# Mutating a minibinder against a bacterial FMN reductase

The target is a bacterial NAD(P)H-dependent FMN reductase.

Target sequence: MNILGLCGSLRAASFNTALLHAASRLMPAQTRLQIYTGLGDLPLFNPDLEPTAPGSVIRFRDAVAQADALLIASPEYAHGITGVMKNALDWLVSDERFAFKPVAVLNASPRAQHADAALREVLRTMSARLIEPASLTVPVLGSGLDAEGMVHSPEISQRLSEALRQLLDAVRA

Starting binder, the first reference: MSSRRDRLQEVLLDKLERIFEKALGELDRRRRRRRRRGRSRRRDDEEDEEEVLEALIKQASAVVFMYQ

Here is the predicted structure of the unmutated complex.
Amino acid sequence: MNILGLCGSLRAASFNTALLHAASRLMPAQTRLQIYTGLGDLPLFNPDLEPTAPGSVIRFRDAVAQADALLIASPEYAHGITGVMKNALDWLVSDERFAFKPVAVLNASPRAQHADAALREVLRTMSARLIEPASLTVPVLGSGLDAEGMVHSPEISQRLSEALRQLLDAVRA
Amino acid sequence: MSSRRDRLQEVLLDKLERIFEKALGELDRRRRRRRRRGRSRRRDDEEDEEEVLEALIKQASAVVFMYQ
Repeated sequence: MNILGLCGSLRAASFNTALLHAASRLMPAQTRLQIYTGLGDLPLFNPDLEPTAPGSVIRFRDAVAQADALLIASPEYAHGITGVMKNALDWLVSDERFAFKPVAVLNASPRAQHADAALREVLRTMSARLIEPASLTVPVLGSGLDAEGMVHSPEISQRLSEALRQLLDAVRA
Repeated sequence: MSSRRDRLQEVLLDKLERIFEKALGELDRRRRRRRRRGRSRRRDDEEDEEEVLEALIKQASAVVFMYQ
């Protein structure tokens, strides 16, 4: 089973990136979580580019289409979805292969409620299959924890492992 | 002679057709899955049709607006 992780932050030291790496380490052995590294290479969405879609867009759409599920972790920028995440989603709206894709949303801060709500609404509009039991707020912002610290924290690792199990069960259903 | 606008409209119509076909395939997938599990009820089929139709309309509308 192949899960694709999308991080809405381009920062090297993002807590949301660390959260996805922790999720990757907590996956059962038969499931791979790959974090997509090319979101920053996508051109800004422009429907004029659709007839001759850029190679970065084609590669991104193909990666999403081939994944059995998405795991999205994104910070809140100015009460909204980050620009890089929204741009990536804009390119996916018209891809029929995205419809009914299982998606879970992870959030590194309980204070990022505006971005979380907006992200869920965008995903529903795009016909994603949002897996609510697997969509978890993990209060790690400001904790200083990296992915290793999250994996070795009993509370965080147990909650994250449960969310991952819920996601995998939904994919198999 | 295809202009840039005409090519975009062709892409739009192709995308809408693919979205529609994906929705029909999803209904077929859900019905086959219920049959394998012995869970085939008329109410469940009606609920799936409503859910998939709503998703189809939302996605298709979003694409049309984004191409404006």

However plausible they look, the structures and binding effects described here are computed predictions, not measurements.

Step 1. Within the binder, V11S and K15A decrease predicted affinity. In helix 1, S11 still lies against target P51, but A15 loses the lysine's salt bridge to target E50 and only grazes S94. That loss probably outweighs any relief from removing a positive charge near target R61, though the serine may also cost something.

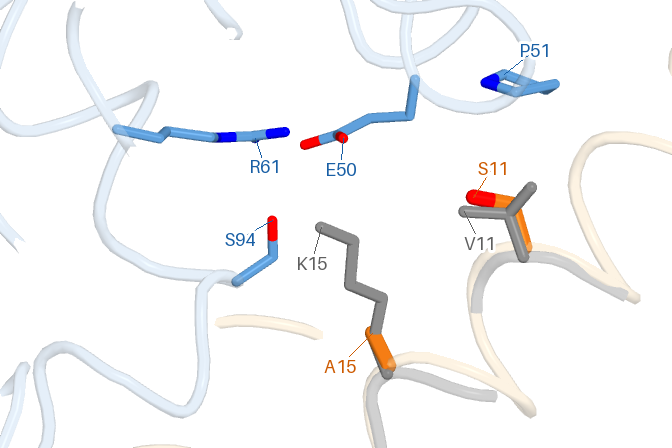
K15A and V11S near target E50, P51, R61 and S94, with old side chains gray, new ones orange and target residues blue. Each close-up shows one of several predicted models, with close polar atoms joined by dashes; the discussion ignores those that don't recur across predictions.

Step 2. Predicted affinity after R18N, R37M and V63W stands far below that of the reference. N18 trades a salt bridge to target E96 for a hydrogen bond, and M37 leaves target A173. In helix 2, the bulky W63 keeps target S94 but loses V93. Binder K15 also switches from target E50 to E96, so the damage may extend beyond the mutated sites.

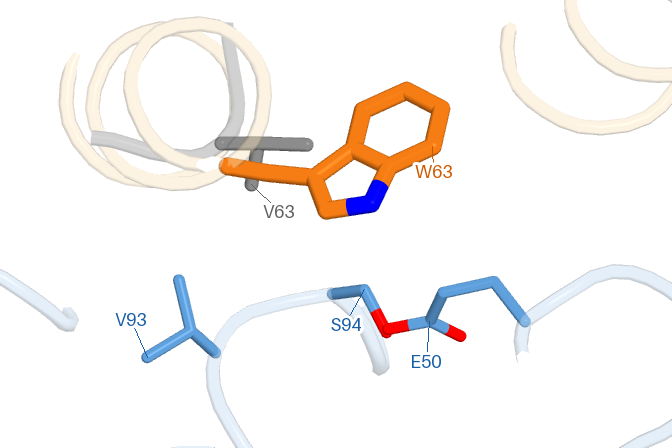
V63W with target E50, V93 and S94.

Step 3. With R30L, L56Q and Q59N, the binder is expected to bind much like the reference. The shorter N59 keeps its hydrogen bond to the backbone of target V93 but drops those to T125 and S127. Q56 may compensate by bonding to target S127 and resting on F100, which R30 only brushed. The reference is unchanged.

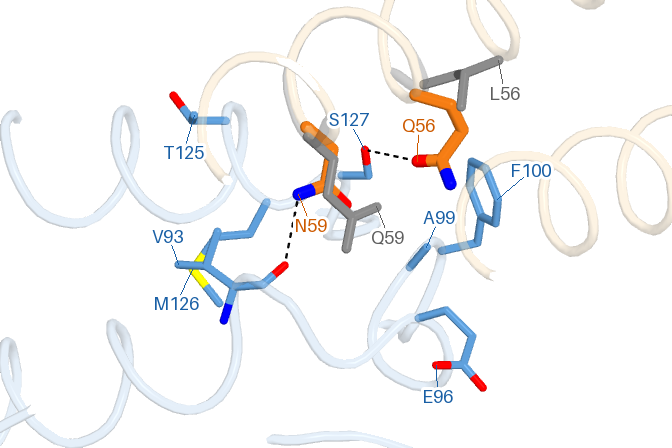
Q59N and L56Q with target V93, F100, T125, M126 and S127.

Step 4. The binder is changed by R37M and K58Q, with essentially no net effect on computed binding. M37 gives up target A173, while position 58 exchanges packing on target T125 for a hydrogen bond to R124. Either these contacts matter little or the changes offset each other. Neither mutation is kept.

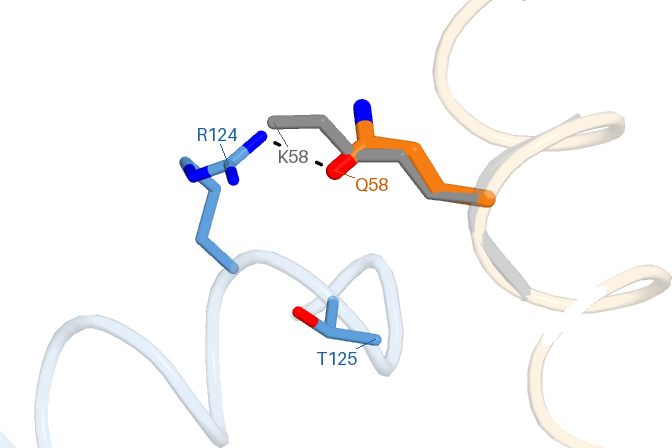
K58Q with target R124 and T125.

Step 5. Where R37I, V52I and K58Q are made, predicted affinity is roughly preserved, and the reference stays. Position 37 again leaves target A173, and Q58 again bonds to target R124. I52 sits against target F100 as valine did, so its extra carbon finds no new partner.

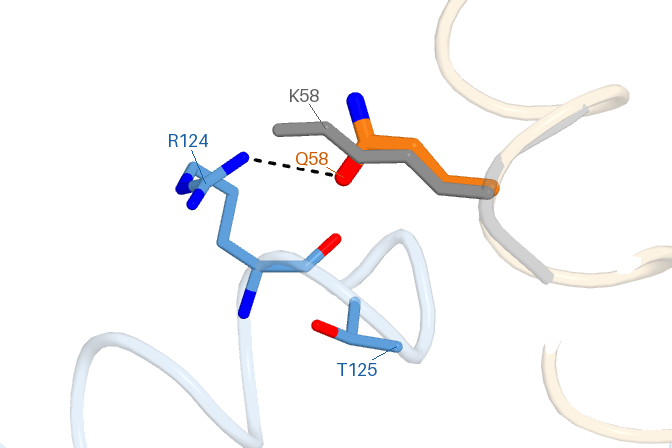
K58Q beside target R124 and T125.

Step 6. Due to L12A and K22A, the modelled interaction is undermined. K22 donated hydrogen bonds to the backbone of target E96, R97 and A99 and lay against E96 and F100; alanine retains only the E96 packing. This is the visible loss, but L12, which has no stable target contact, could matter by supporting the binder's own fold.

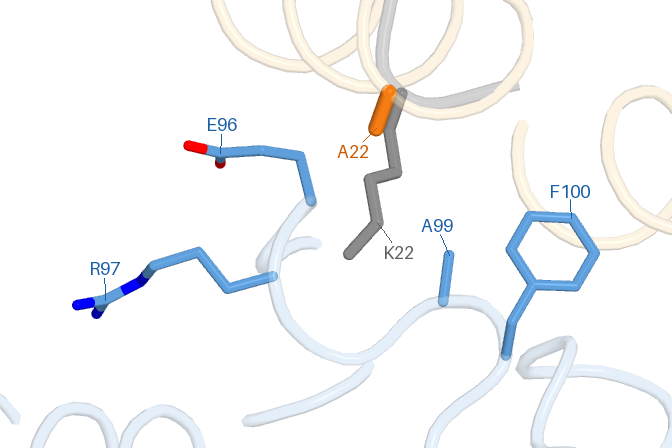
K22A with target E96, R97, A99 and F100.

Step 7. The L8S and R33E mutations lower the binder's predicted affinity. L8 covered the nonpolar ring of target P47, whereas the small, polar serine merely skims D48. E33 loses the arginine's hold on target A173, and binder Q59 loses hydrogen bonds to target T125 and S127. Either mutation could be responsible.

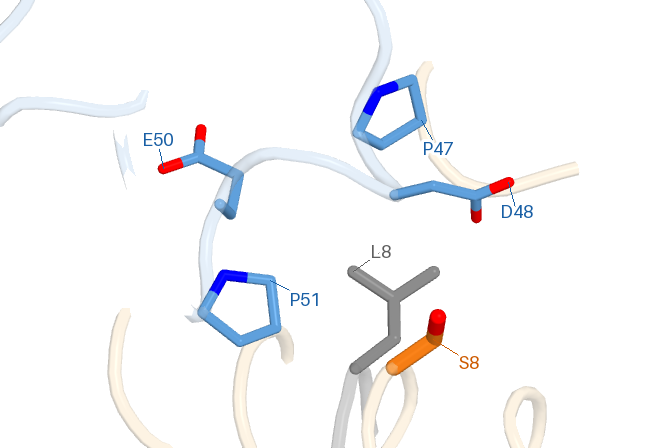
L8S with target P47, D48, E50 and P51.

Step 8. Computed affinity after I19L and K58L stands above that of the reference. L19 rests on target E96 as isoleucine did, and L58 packs against target R124 as well as T125. An uncharged side chain plausibly suits a site beside arginine better than lysine does, though the two mutations are not tested apart. The gain comes even as binder K22 trades its hydrogen bonds to the target backbone for packing on A99. Both mutations enter the reference.

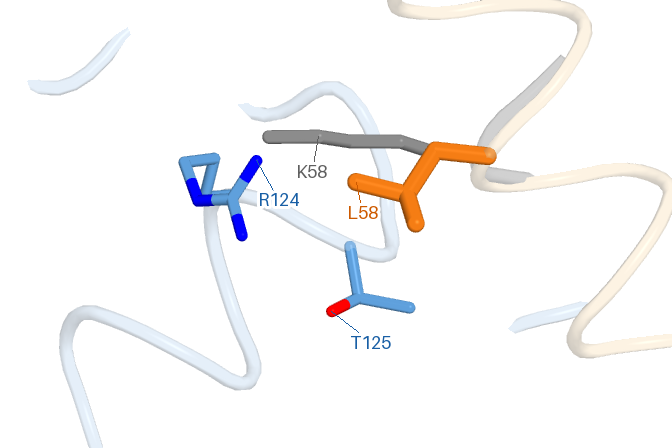
K58L with target R124 and T125.

Step 9. With E26Q and Y67E, the binder is predicted to bind far more loosely. E26 lay against target F100, while Y67 packed on target P47 and E50 and hydrogen-bonded to the latter. The mutant cannot be placed reliably on the target, so its contacts are unknown. Repulsion between E67 and target E50, with loss of the aromatic ring, is a reasonable guess.

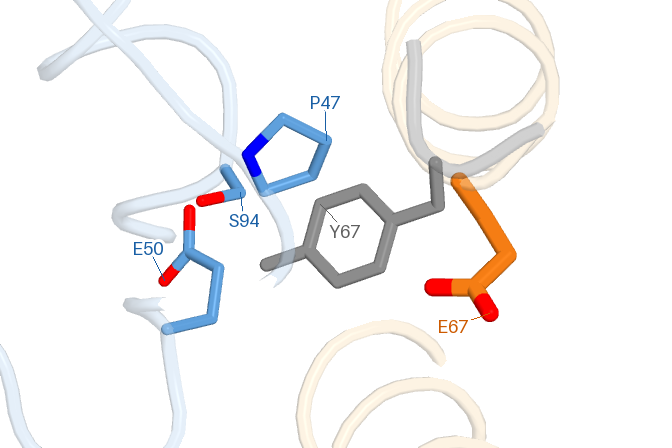
Y67E with target P47, E50 and S94.

Step 10. The binder is changed by Q59H, M66Q and Y67F, and what follows is enhanced predicted binding. H59 keeps the hydrogen bonds to target S127 and the backbone of V93 and M126, while adding packing on A99 and S127. Q66 stays against target F45 and V93 and gains a bond to the D90 backbone. F67 still lies on target E50 without a hydrogen bond, suggesting that the hydroxyl is dispensable here. All three join the reference, and the credit belongs to the set.

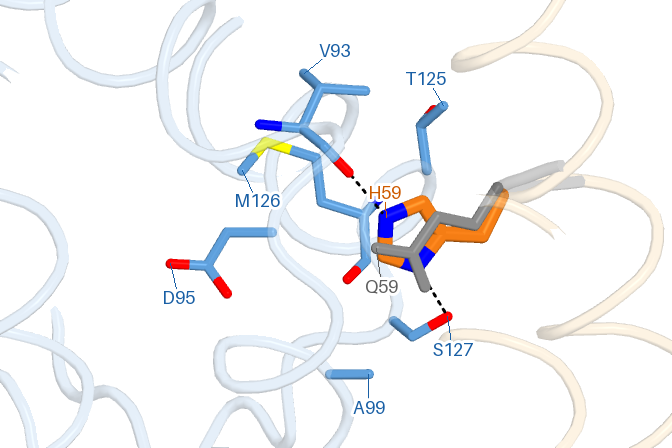
Q59H with target V93, A99, M126 and S127.

Step 11. Where R18E, L19Y and R30K are made, predicted affinity falls steeply. E18 puts a negative charge beside target E96, the larger Y19 reaches target A99, and K30 has no lasting contact. Binder K15 again abandons target E50 for E96. Repulsion and the lost E50 salt bridge are both likely contributors.

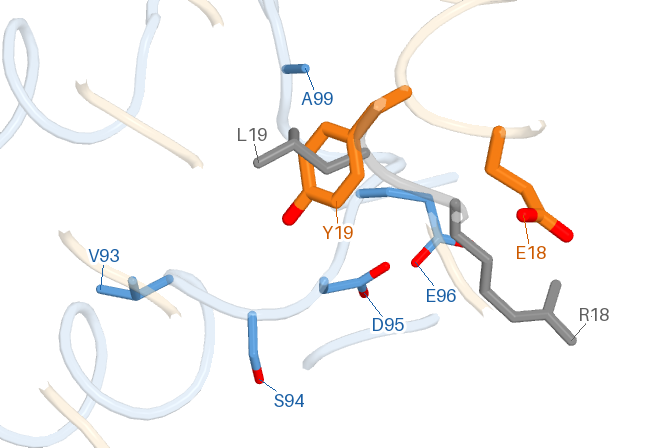
L19Y and R18E with target V93, S94, D95, E96 and A99.

Step 12. Due to L8D, V11R and H59M, the computed interaction is severely undermined. The charged D8 and R11 both leave target P51, and position 8 also loses target D48, which would repel an aspartate. M59 touches target A99 and S127 but cannot reproduce the histidine's hydrogen bonds. The binder shifts and its K15 loses target E50, perhaps because both helices lose footholds at once.

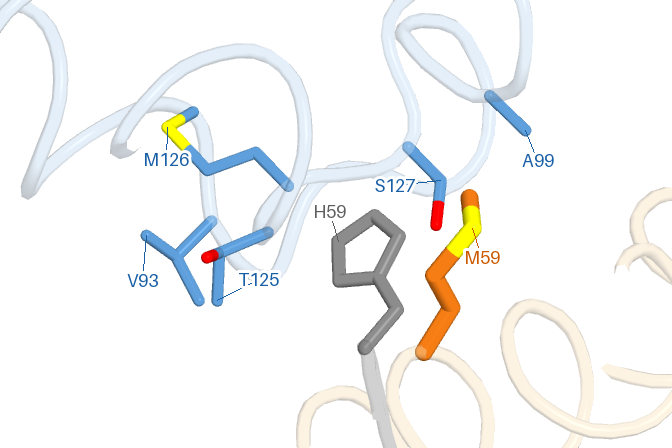
H59M with target V93, A99, M126 and S127.

Step 13. The V11I, E21R and K22V mutations leave predicted affinity about the same. I11 keeps target P51 and adds E50, while R21 stays off the interface. V22 loses target A99 but, unlike the earlier alanine, still reaches F100, hinting that packing matters more than charge at this position. None is carried forward.

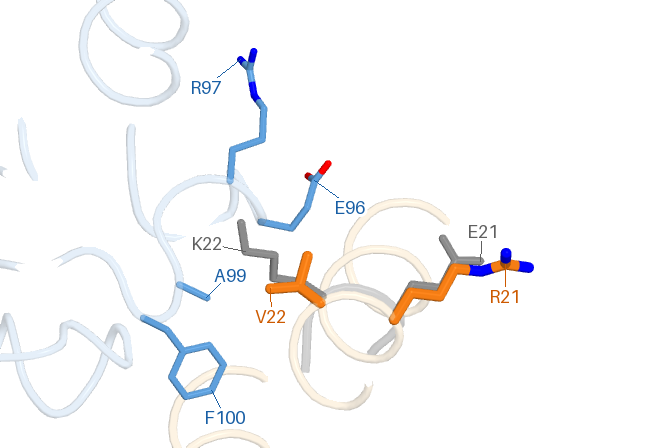
K22V and E21R with target E96, R97, A99 and F100.

Step 14. Expected affinity after R18K and D45I stands about level with that of the reference, which is retained. K18 preserves both the positive charge and the packing against target E96, and position 45 has no stable target contact before or after.

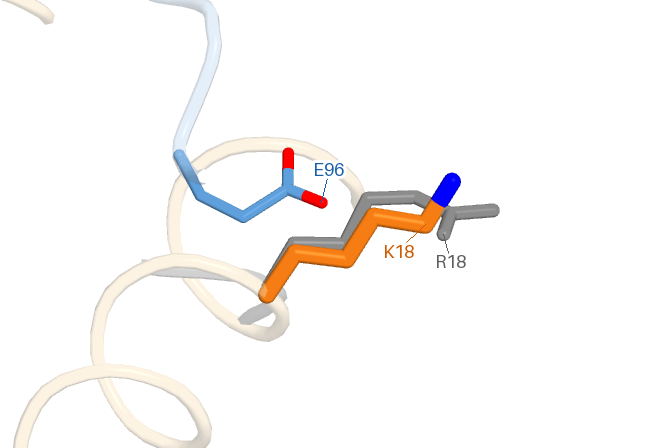
R18K with target E96.

Step 15. With R18H and E26K, the binder is modelled to bind more loosely. H18 still meets target E96, and K26 still meets target F100. Binder K22 regains its bonds to the target backbone, while binder R33 loses its bond to target A173. These contacts do not clearly explain the drop. Charge may: histidine is mostly neutral, a weaker partner for E96, and position 26 reverses sign.

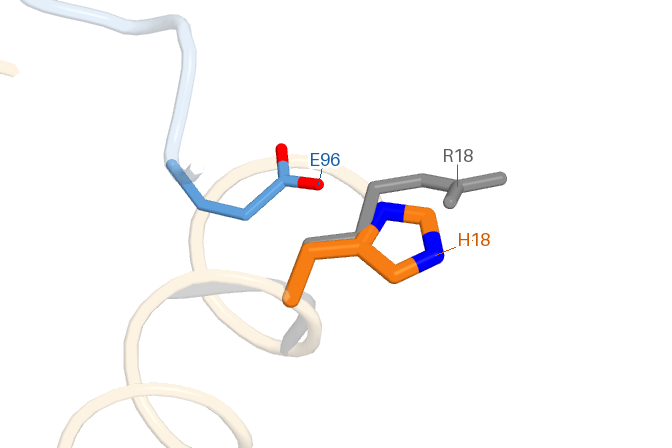
R18H with target E96.

Step 16. The binder is changed by L58V and A62I, with no clear net effect on predicted binding. V58 keeps target T125, and I62 packs against target V93, T125 and M126, where alanine made only glancing contact. More contact need not mean a better design, although the smaller valine could be masking a gain. Neither mutation is kept.

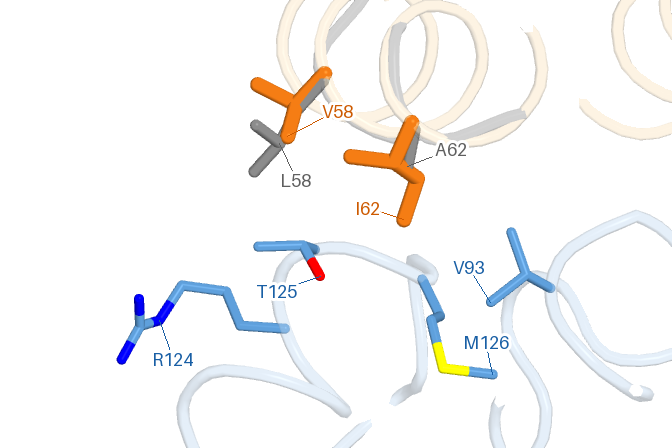
A62I and L58V with target V93, R124, T125 and M126.

The best design is the one from step 10. It carries I19L, K58L, Q59H, M66Q and Y67F, has a confidently modelled interface, and is predicted to bind far better than the start.

Final sequence: MSSRRDRLQEVLLDKLERLFEKALGELDRRRRRRRRRGRSRRRDDEEDEEEVLEALILHASAVVFQFQ

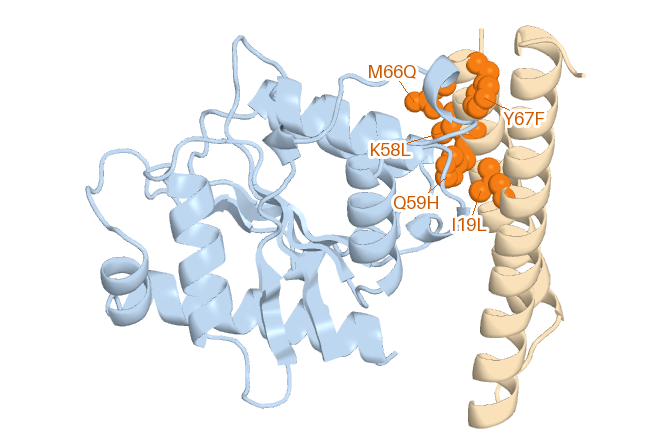
The final complex, with the target pale blue, the binder pale orange and side chains that differ from the start as orange spheres.

On binder helix 1, the predictions favor nonpolar residues at 8 and 11 against target P51, and a lysine at 15 paired with target E50. Every variant seen to lose that salt bridge fares worse. They also favor arginine or lysine at 18 and leucine at 19 beside target E96, and a side chain at 22 large enough to reach target F100.

On helix 2, they favor an aliphatic residue at 58 against target T125, and a histidine at 59 that both packs and hydrogen-bonds among target V93, A99, M126 and S127. The favored set continues with valine at 63, glutamine at 66 by the backbone of target D90, and an aromatic ring at 67 against target E50.

They disfavor acidic residues at binder positions 8, 18 and 67, each near a target carboxylate, as well as serine or arginine at 11, alanine at 15 or 22, methionine at 59 and tryptophan at 63. Because every step combines mutations, each of these preferences remains an inference.